User: How can a nanobody grip a site that mixes charged side chains, greasy patches and exposed backbone? The target is an NlpC/P60 family protein from Vibrio, possibly a single domain of it.

Target sequence: MKHRSVLMEAYDKWKGVPYLYGGQTRQGVDCSALVQTFFKQNFAYHLPRTTRTQSKVGHSITPFDKKEVGDLLFFKITRKSQHVGIYIGHQQFIHASQSNGVIISRLDNPYWSNKLWQIRRVSFSVSVTD

Starting nanobody: QVQLQESGGGLVQAGGSLRLSCAASGNTSRIRVAGWYRQAPGKEREFVASIRRNGITYYADSVKGRFTISRDNAKNTVYLQMNSLKPEDTAVYYCAVVVLDRSLGDDDVDYWGQGTQVTVSS

Structure prediction before any mutation:
Amino acid sequence: MKHRSVLMEAYDKWKGVPYLYGGQTRQGVDCSALVQTFFKQNFAYHLPRTTRTQSKVGHSITPFDKKEVGDLLFFKITRKSQHVGIYIGHQQFIHASQSNGVIISRLDNPYWSNKLWQIRRVSFSVSVTD
Amino acid sequence: QVQLQESGGGLVQAGGSLRLSCAASGNTSRIRVAGWYRQAPGKEREFVASIRRNGITYYADSVKGRFTISRDNAKNTVYLQMNSLKPEDTAVYYCAVVVLDRSLGDDDVDYWGQGTQVTVSS
Repeated sequence: MKHRSVLMEAYDKWKGVPYLYGGQTRQGVDCSALVQTFFKQNFAYHLPRTTRTQSKVGHSITPFDKKEVGDLLFFKITRKSQHVGIYIGHQQFIHASQSNGVIISRLDNPYWSNKLWQIRRVSFSVSVTD
Repeated sequence: QVQLQESGGGLVQAGGSLRLSCAASGNTSRIRVAGWYRQAPGKEREFVASIRRNGITYYADSVKGRFTISRDNAKNTVYLQMNSLKPEDTAVYYCAVVVLDRSLGDDDVDYWGQGTQVTVSS
């Protein structure tokens, strides 16, 4: 069973929702609230609310090529501003973009790859039994 | 509205087993995912396991291989079979469900049970 299909199903419901700082709804959502919502709605897993606290969950994935679907990608946009998205494989991630709302972006785009500073894996797994 | 009632908690020796039940009533047809959390005294509530409507299950790393979540759709009941219990598993166990609420524009809503105590003695 694959996280990707679950995450893509969630994305289809949320794509195009506009970005709103502090937002938590379909009328507007910020980056960490989208991640929080995806994990709650699909896994009943409650992440912390903010990007900073989310960057401390689970365990760090090093080197970055060990990333797997469902890992959280953390980006430094400015010295005071962080951003978070959900890796979905194939160099793609889901996030709430400040300029484009909820979209899929490519991690191999230099804008994103140059800002990626941490990858975290939440401490749960899909059961391999039916 | 969904109401959740946990049962099956109690005192058990380390190495033993317990089965928790969470009976859901009310508007249960829109339950998207159900799960178990636990909270030990002085600690934050933590995820244990969840099960989606389609049967896919998720487990915290600390319980994988020892705990099994399952459900009986006819009874609107979610179970947590806890084997090989350790003193570290001592906590209040809470059932939670995420429900699709159309009155909020299809936003999901959490419902929580009142909890059942599990105590594992050494």

Advisor: It has to match charges, cover the greasy surfaces and replace the hydrogen bonds that displaced water provided. All structures and outcomes here are model predictions, not measurements. Numbering is sequential along each chain rather than by an antibody scheme.

User: The first trial is R32→N in CDR1. True or false: this swap is predicted to favor binding over the starting design.

Advisor: True, and it becomes the running best. R32 sits near the target's K13, so removing its positive charge probably relieves repulsion. Asparagine keeps the hydrogen bond to the backbone of target Q41. In CDR3, L100 gains contact with Q41, and D108 forms a salt bridge with target K40.

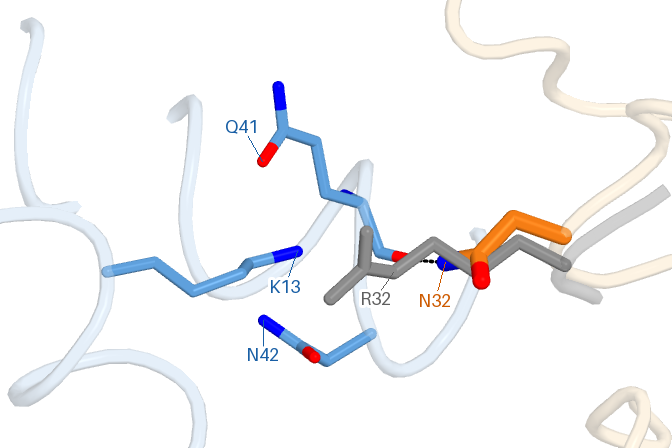
R32→N near target K13, Q41 and N42, with the old side chain gray, the new one orange and target residues blue. Dashes in these pictures mark polar contacts in a single prediction; some don't hold up in repeat predictions, and the text doesn't count them.

User: Is predicted complex formation favored or disfavored by Y58→F in CDR2 with L100→T in CDR3?

Advisor: Disfavored, so the running best stands. F58 keeps tyrosine's contacts with target F43, F124 and V126 but loses H3. The shorter T100 lets go of target Q41, and the binder's N32, Y37 and D110 lose hydrogen bonds. Either swap could be responsible.

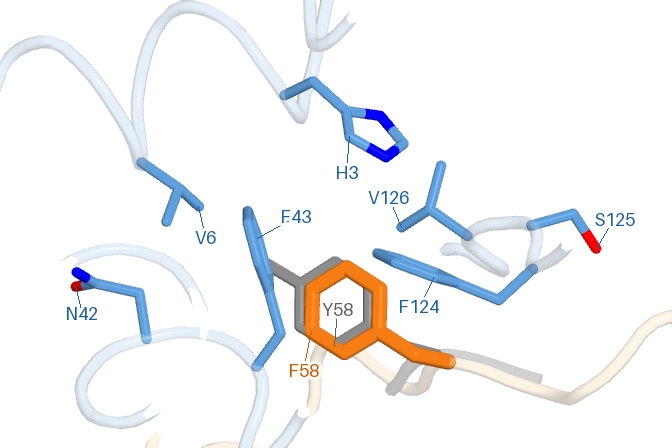
Y58→F among target H3, F43, F124 and V126.

User: Is a variant pairing Y58→F with V98→I in CDR3 predicted to bind more tightly than the running best?

Advisor: Yes, more tightly, and both swaps carry forward. F58 now retains tyrosine's partners, including target H3. I98 meets target K40 and A44 as valine does, and its extra carbon may fill the space better. The gain comes despite binder D110 losing its hydrogen bond to target H46.

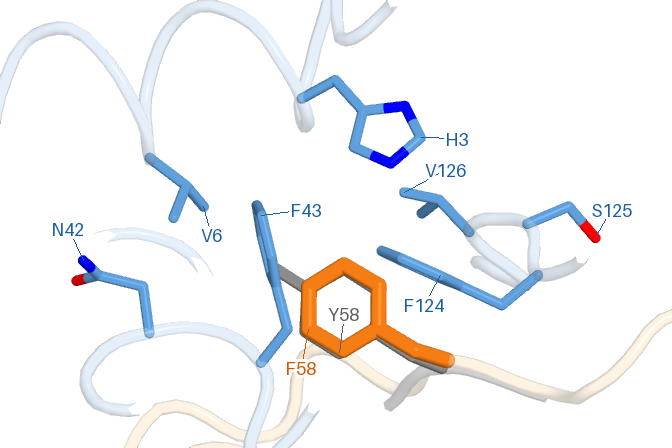
Y58→F beside target H3, F43, F124 and V126.

User: Does predicted binding improve with F58→Y and, in CDR3, D106→E?

Advisor: No, it declines sharply, and neither swap is kept. Y58 touches the same residues as phenylalanine. At 106, a salt bridge with target R26 gives way to one with K13, plus a backbone hydrogen bond to target Q41. These contacts do not explain so large a drop.

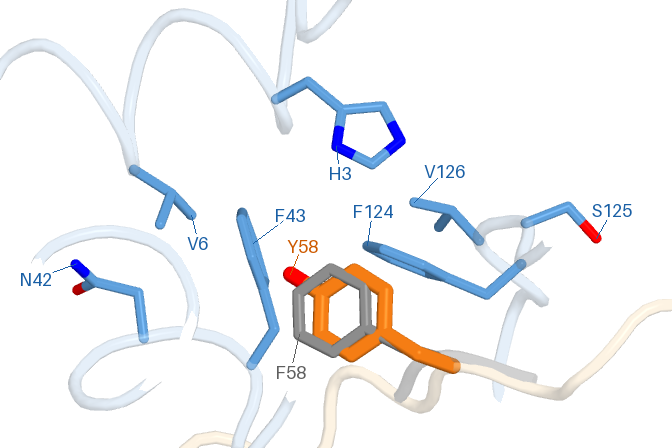
F58→Y with target H3, F43, F124 and V126.

User: True or false: F58→Y with its CDR2 neighbor Y59→Q would favor binding in the model.

Advisor: True, giving a new running best. Y58 exchanges target H3 for S125, while binder I56 picks up H3. Q59 keeps the backbone pairing with S125 but gives up tyrosine's contact with target S127, which gains a hydrogen bond from binder T57. Binder K64 loses its bond to S125. The segment may settle better against the target's strand, though neither swap can be credited alone.

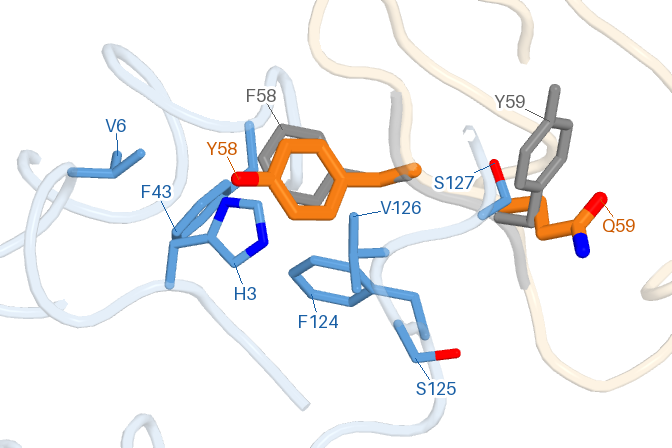
F58→Y and Y59→Q near target F43, F124, S125, V126 and S127.

User: Do Q59→N and the CDR3 swaps S103→Y and V109→F favor or disfavor the modelled complex?

Advisor: They favor it, and all join the running best. N59 retains the backbone pairing with target S125 and adds a hydrogen bond to S127, which the shorter amide may be better placed to make. Framework Y37 loses its hydrogen bonds to target H46. Positions 103 and 109 make no lasting target contact before or after, so any contribution from them is probably indirect.

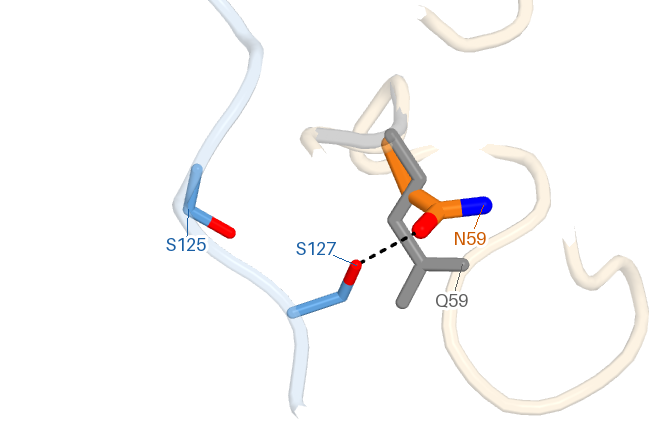
Q59→N alongside target S125 and S127.

User: Is tighter binding expected from N59→Y with G105→S and D106→A in CDR3?

Advisor: No, much weaker binding, so they are dropped. Y59 loses the hydrogen bonds to target S125 and S127 and only grazes F124. S105 loses glycine's faint contact with target W14 and Q41, while A106 stays against R26 and also reaches W14 and Q41. The loosened strand pairing is a plausible cause, but tyrosine supports that pairing in the starting design, so context matters.

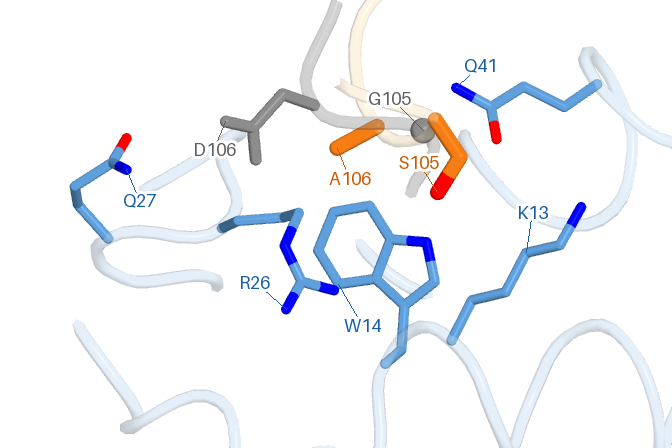
D106→A and G105→S near target K13, W14, R26 and Q41.

User: Does predicted binding improve with V33→K in CDR1, R52→K in CDR2 and D107→E in CDR3?

Advisor: No, it falls steeply, and the variant is discarded with no reliable placement on the target. In the running best, V33 rests against target A44, and D107 only brushes Q41. R52 touches target V6, pairs with E9 and hydrogen-bonds to N42. Lysine may be unable to reproduce arginine's network, and a charge at 33 may suit its nonpolar neighbor poorly.

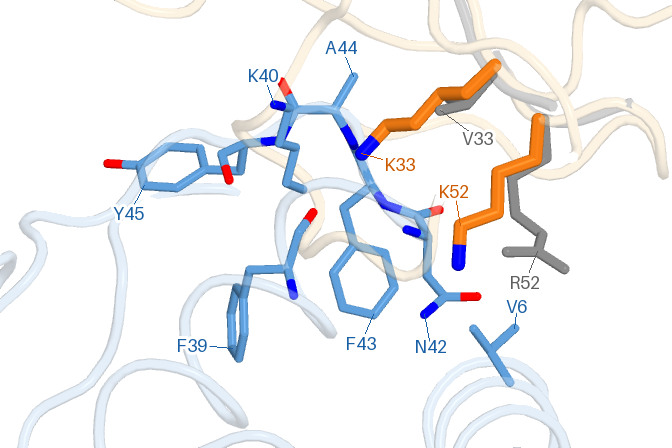
V33→K and R52→K laid onto the earlier design's pose, near target V6, N42, F43 and A44.

User: True or false: Y58→D with G105→S is predicted to favor binding.

Advisor: False; it strongly disfavors binding and leaves the pose uncertain, so the running best stays. G105 has only marginal contacts, whereas Y58 covers target F43, F124, S125 and V126. A small, charged aspartate in that largely hydrophobic patch is the likelier problem.

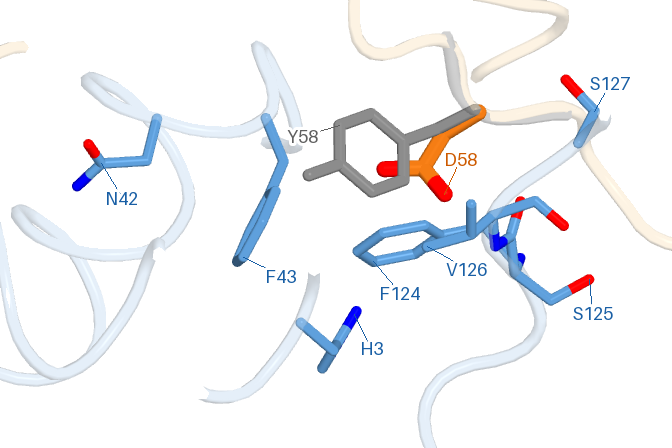
Y58→D laid onto the earlier design's pose, among target F43, F124 and V126.

User: Is the predicted complex favored or disfavored by L100→D and L104→G, both in CDR3?

Advisor: Strongly disfavored, and neither is kept. D100 trades leucine's contact with target Q41 for a salt bridge with K13, and G104 loses contact with target R26. Binder D108 also releases target K40. The new charge pair apparently cannot repay those losses, and glycine may make the loop floppier.

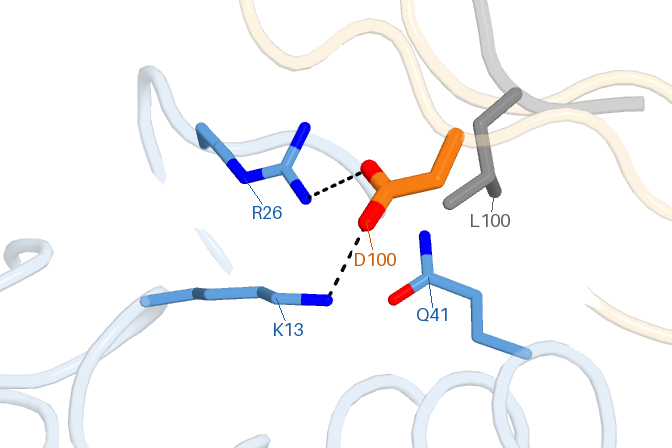
L100→D near target K13, R26 and Q41.

User: Is D106→E alone predicted to bind more tightly?

Advisor: No, about as tightly, so D106 stays. The longer glutamate leaves target R26 for a salt bridge with K13 and a backbone hydrogen bond to Q41, seemingly an even trade. Its earlier large drop alongside F58→Y therefore seems to depend on that design's context.

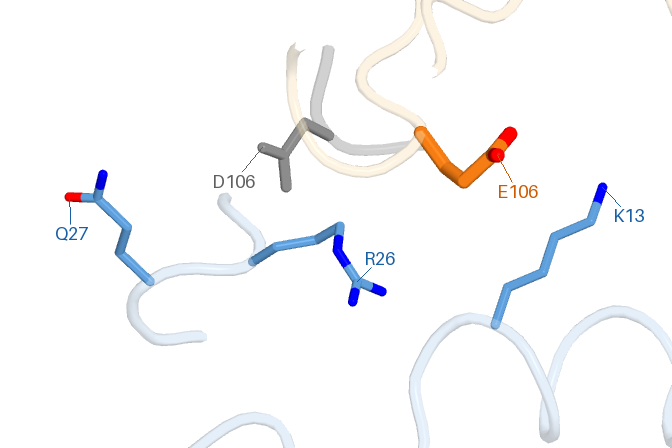
D106→E near target K13, R26 and Q27.

User: Does predicted binding improve with Y58→V and I98→E?

Advisor: No, it declines severely, with no trustworthy pose, and both are set aside. Valine is hydrophobic but probably too small to cover target F43, F124 and V126 as a ring does. Glutamate puts a charge where isoleucine lies against target K40 and A44, and the nearby lysine does not guarantee a salt bridge.

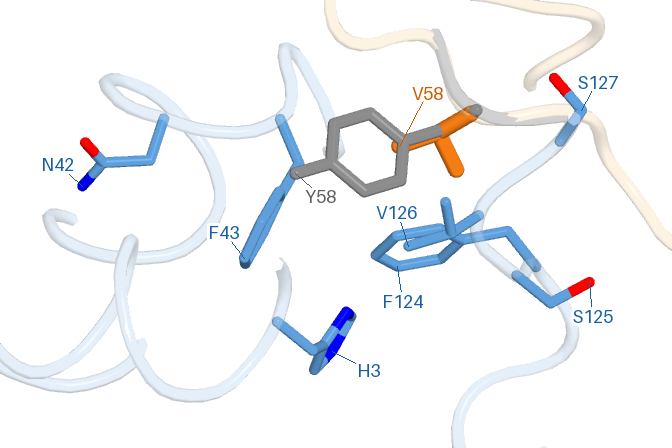
Y58→V laid onto the earlier design's pose, among target F43, F124 and V126.

User: True or false: G105→S by itself would favor binding in the model.

Advisor: False; binding is essentially unaffected, and G105 stays. A glancing contact with target W14 and Q41 becomes a glancing one with R26. This tolerance suggests that the accompanying swaps drive the earlier drops involving S105.

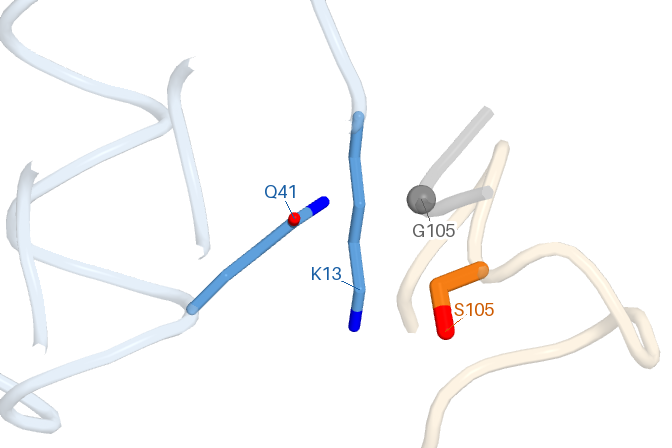
G105→S near target K13 and Q41.

User: Do T57→A in CDR2, G105→S and D106→P favor or disfavor predicted complex formation?

Advisor: They disfavor it heavily and are not kept. A57 preserves the backbone pairing with target S127 but loses threonine's additional hydrogen bond. P106 moves from target R26 to Q24 and Q36, and binder D108 loses target K40 and Q41. Proline's constrained backbone may be redirecting CDR3.

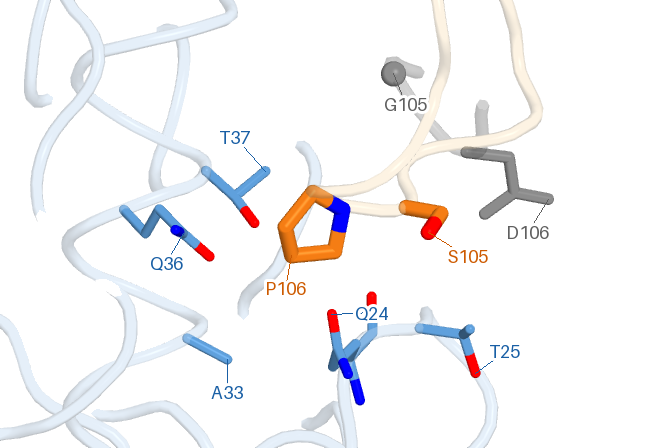
D106→P and G105→S near target Q24, Q36 and T37, with the old binder laid onto the new pose.

User: Is tighter binding expected with S50→V and T57→N, both in CDR2?

Advisor: No, far weaker binding, with no dependable pose, so the running best holds. S50 hydrogen-bonds to the backbone of target F43, which valine's side chain cannot do. N57 could in principle keep threonine's backbone pairing with target S127, making position 50 the stronger suspect.

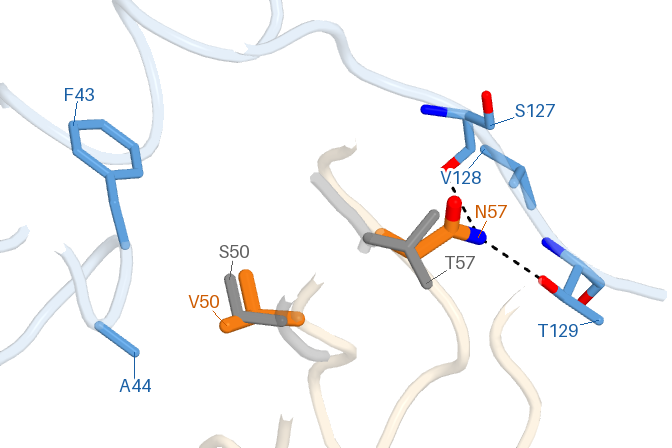
T57→N and S50→V near target F43, A44 and S127.

User: Does predicted binding improve with N32→V and I98→V?

Advisor: No, it declines, and neither carries forward. V32 loses the hydrogen bond to the backbone of target Q41, while V98 still touches target K40 and A44. Binder Y37 regains hydrogen bonds to target H46, without rescuing the variant. The lost bond at 32 or the smaller side chain at 98 could account for this.

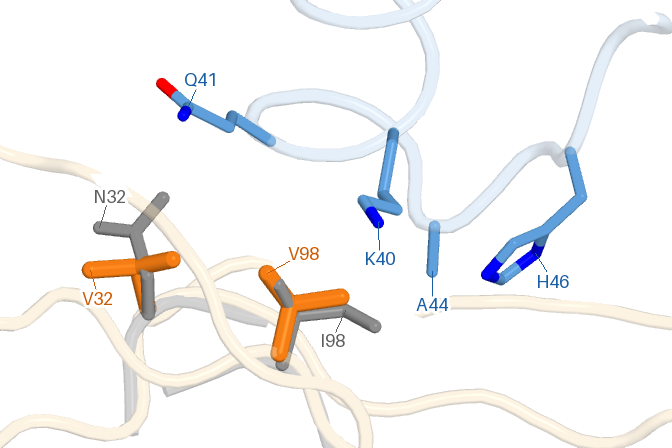
I98→V and N32→V near target K40, Q41, A44 and H46.

User: True or false: N54→D and T57→R in CDR2, together with D106→E, are predicted to favor binding.

Advisor: True, and all are kept. Position 54 has no persistent target contact either way. R57 retains the backbone pairing with target S127 but loses threonine's extra hydrogen bond, and E106 again leaves target R26 for K13 and Q41. Since D106→E alone is neutral, the gain probably involves the CDR2 swaps, though their contacts do not explain it.

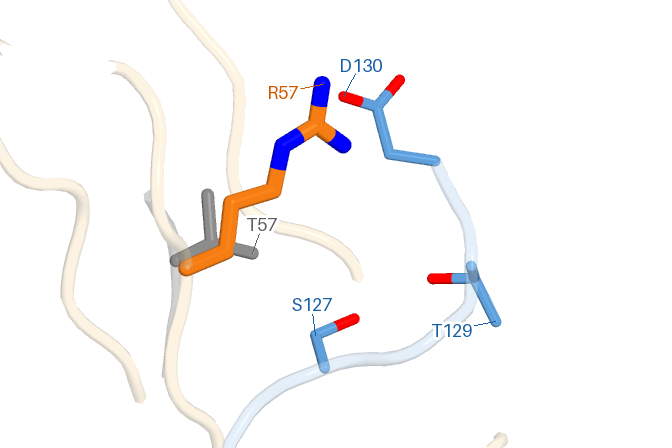
T57→R near target S127, T129 and D130.

User: Which design is best overall, and what does this target want from a binder?

Advisor: That last variant is best, with a confidently modelled interface and much better predicted binding than the start. Its sequence is: QVQLQESGGGLVQAGGSLRLSCAASGNTSRINVAGWYRQAPGKEREFVASIRRDGIRYNADSVKGRFTISRDNAKNTVYLQMNSLKPEDTAVYYCAVIVLDRYLGEDDFDYWGQGTQVTVSS

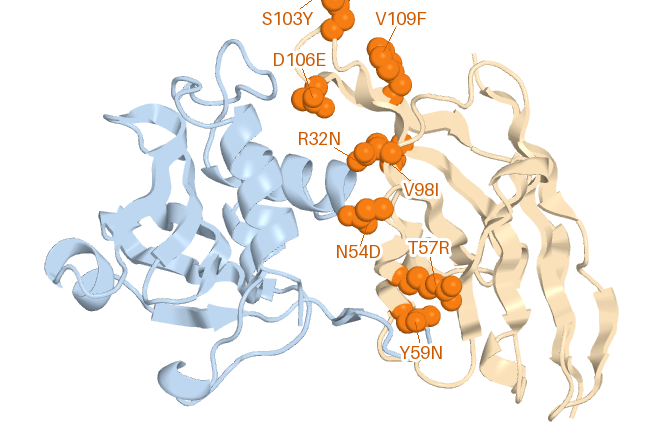
The final complex, with the target pale blue, the binder pale orange and side chains that differ from the start as orange spheres.

The predictions favor an aromatic ring at binder position 58, tyrosine or phenylalanine, over target F43, F124 and V126. Around it, the backbones of 57, 59 and 61 pair with target S127, S125 and S123, with asparagine suiting 59. The binder's V33, Y37, F47 and W112 cover the target's loop from A44 to H46.

Along the target's helices, the predictions favor neutral, polar N32 near K13, S50 bonded to the backbone of F43, and R52 engaging E9 and N42. Hydrophobic I98 and L100 lie against target K40 and Q41, while acidic D108 and D110 pair with K40. Position 106 can take aspartate or glutamate, depending on context.

The clearest thing to avoid is a positive charge at 32. Variants with several swaps also warn, less conclusively, against small side chains at 58, charges at 33, 98 or 100, proline at 106, and replacing S50 or R52.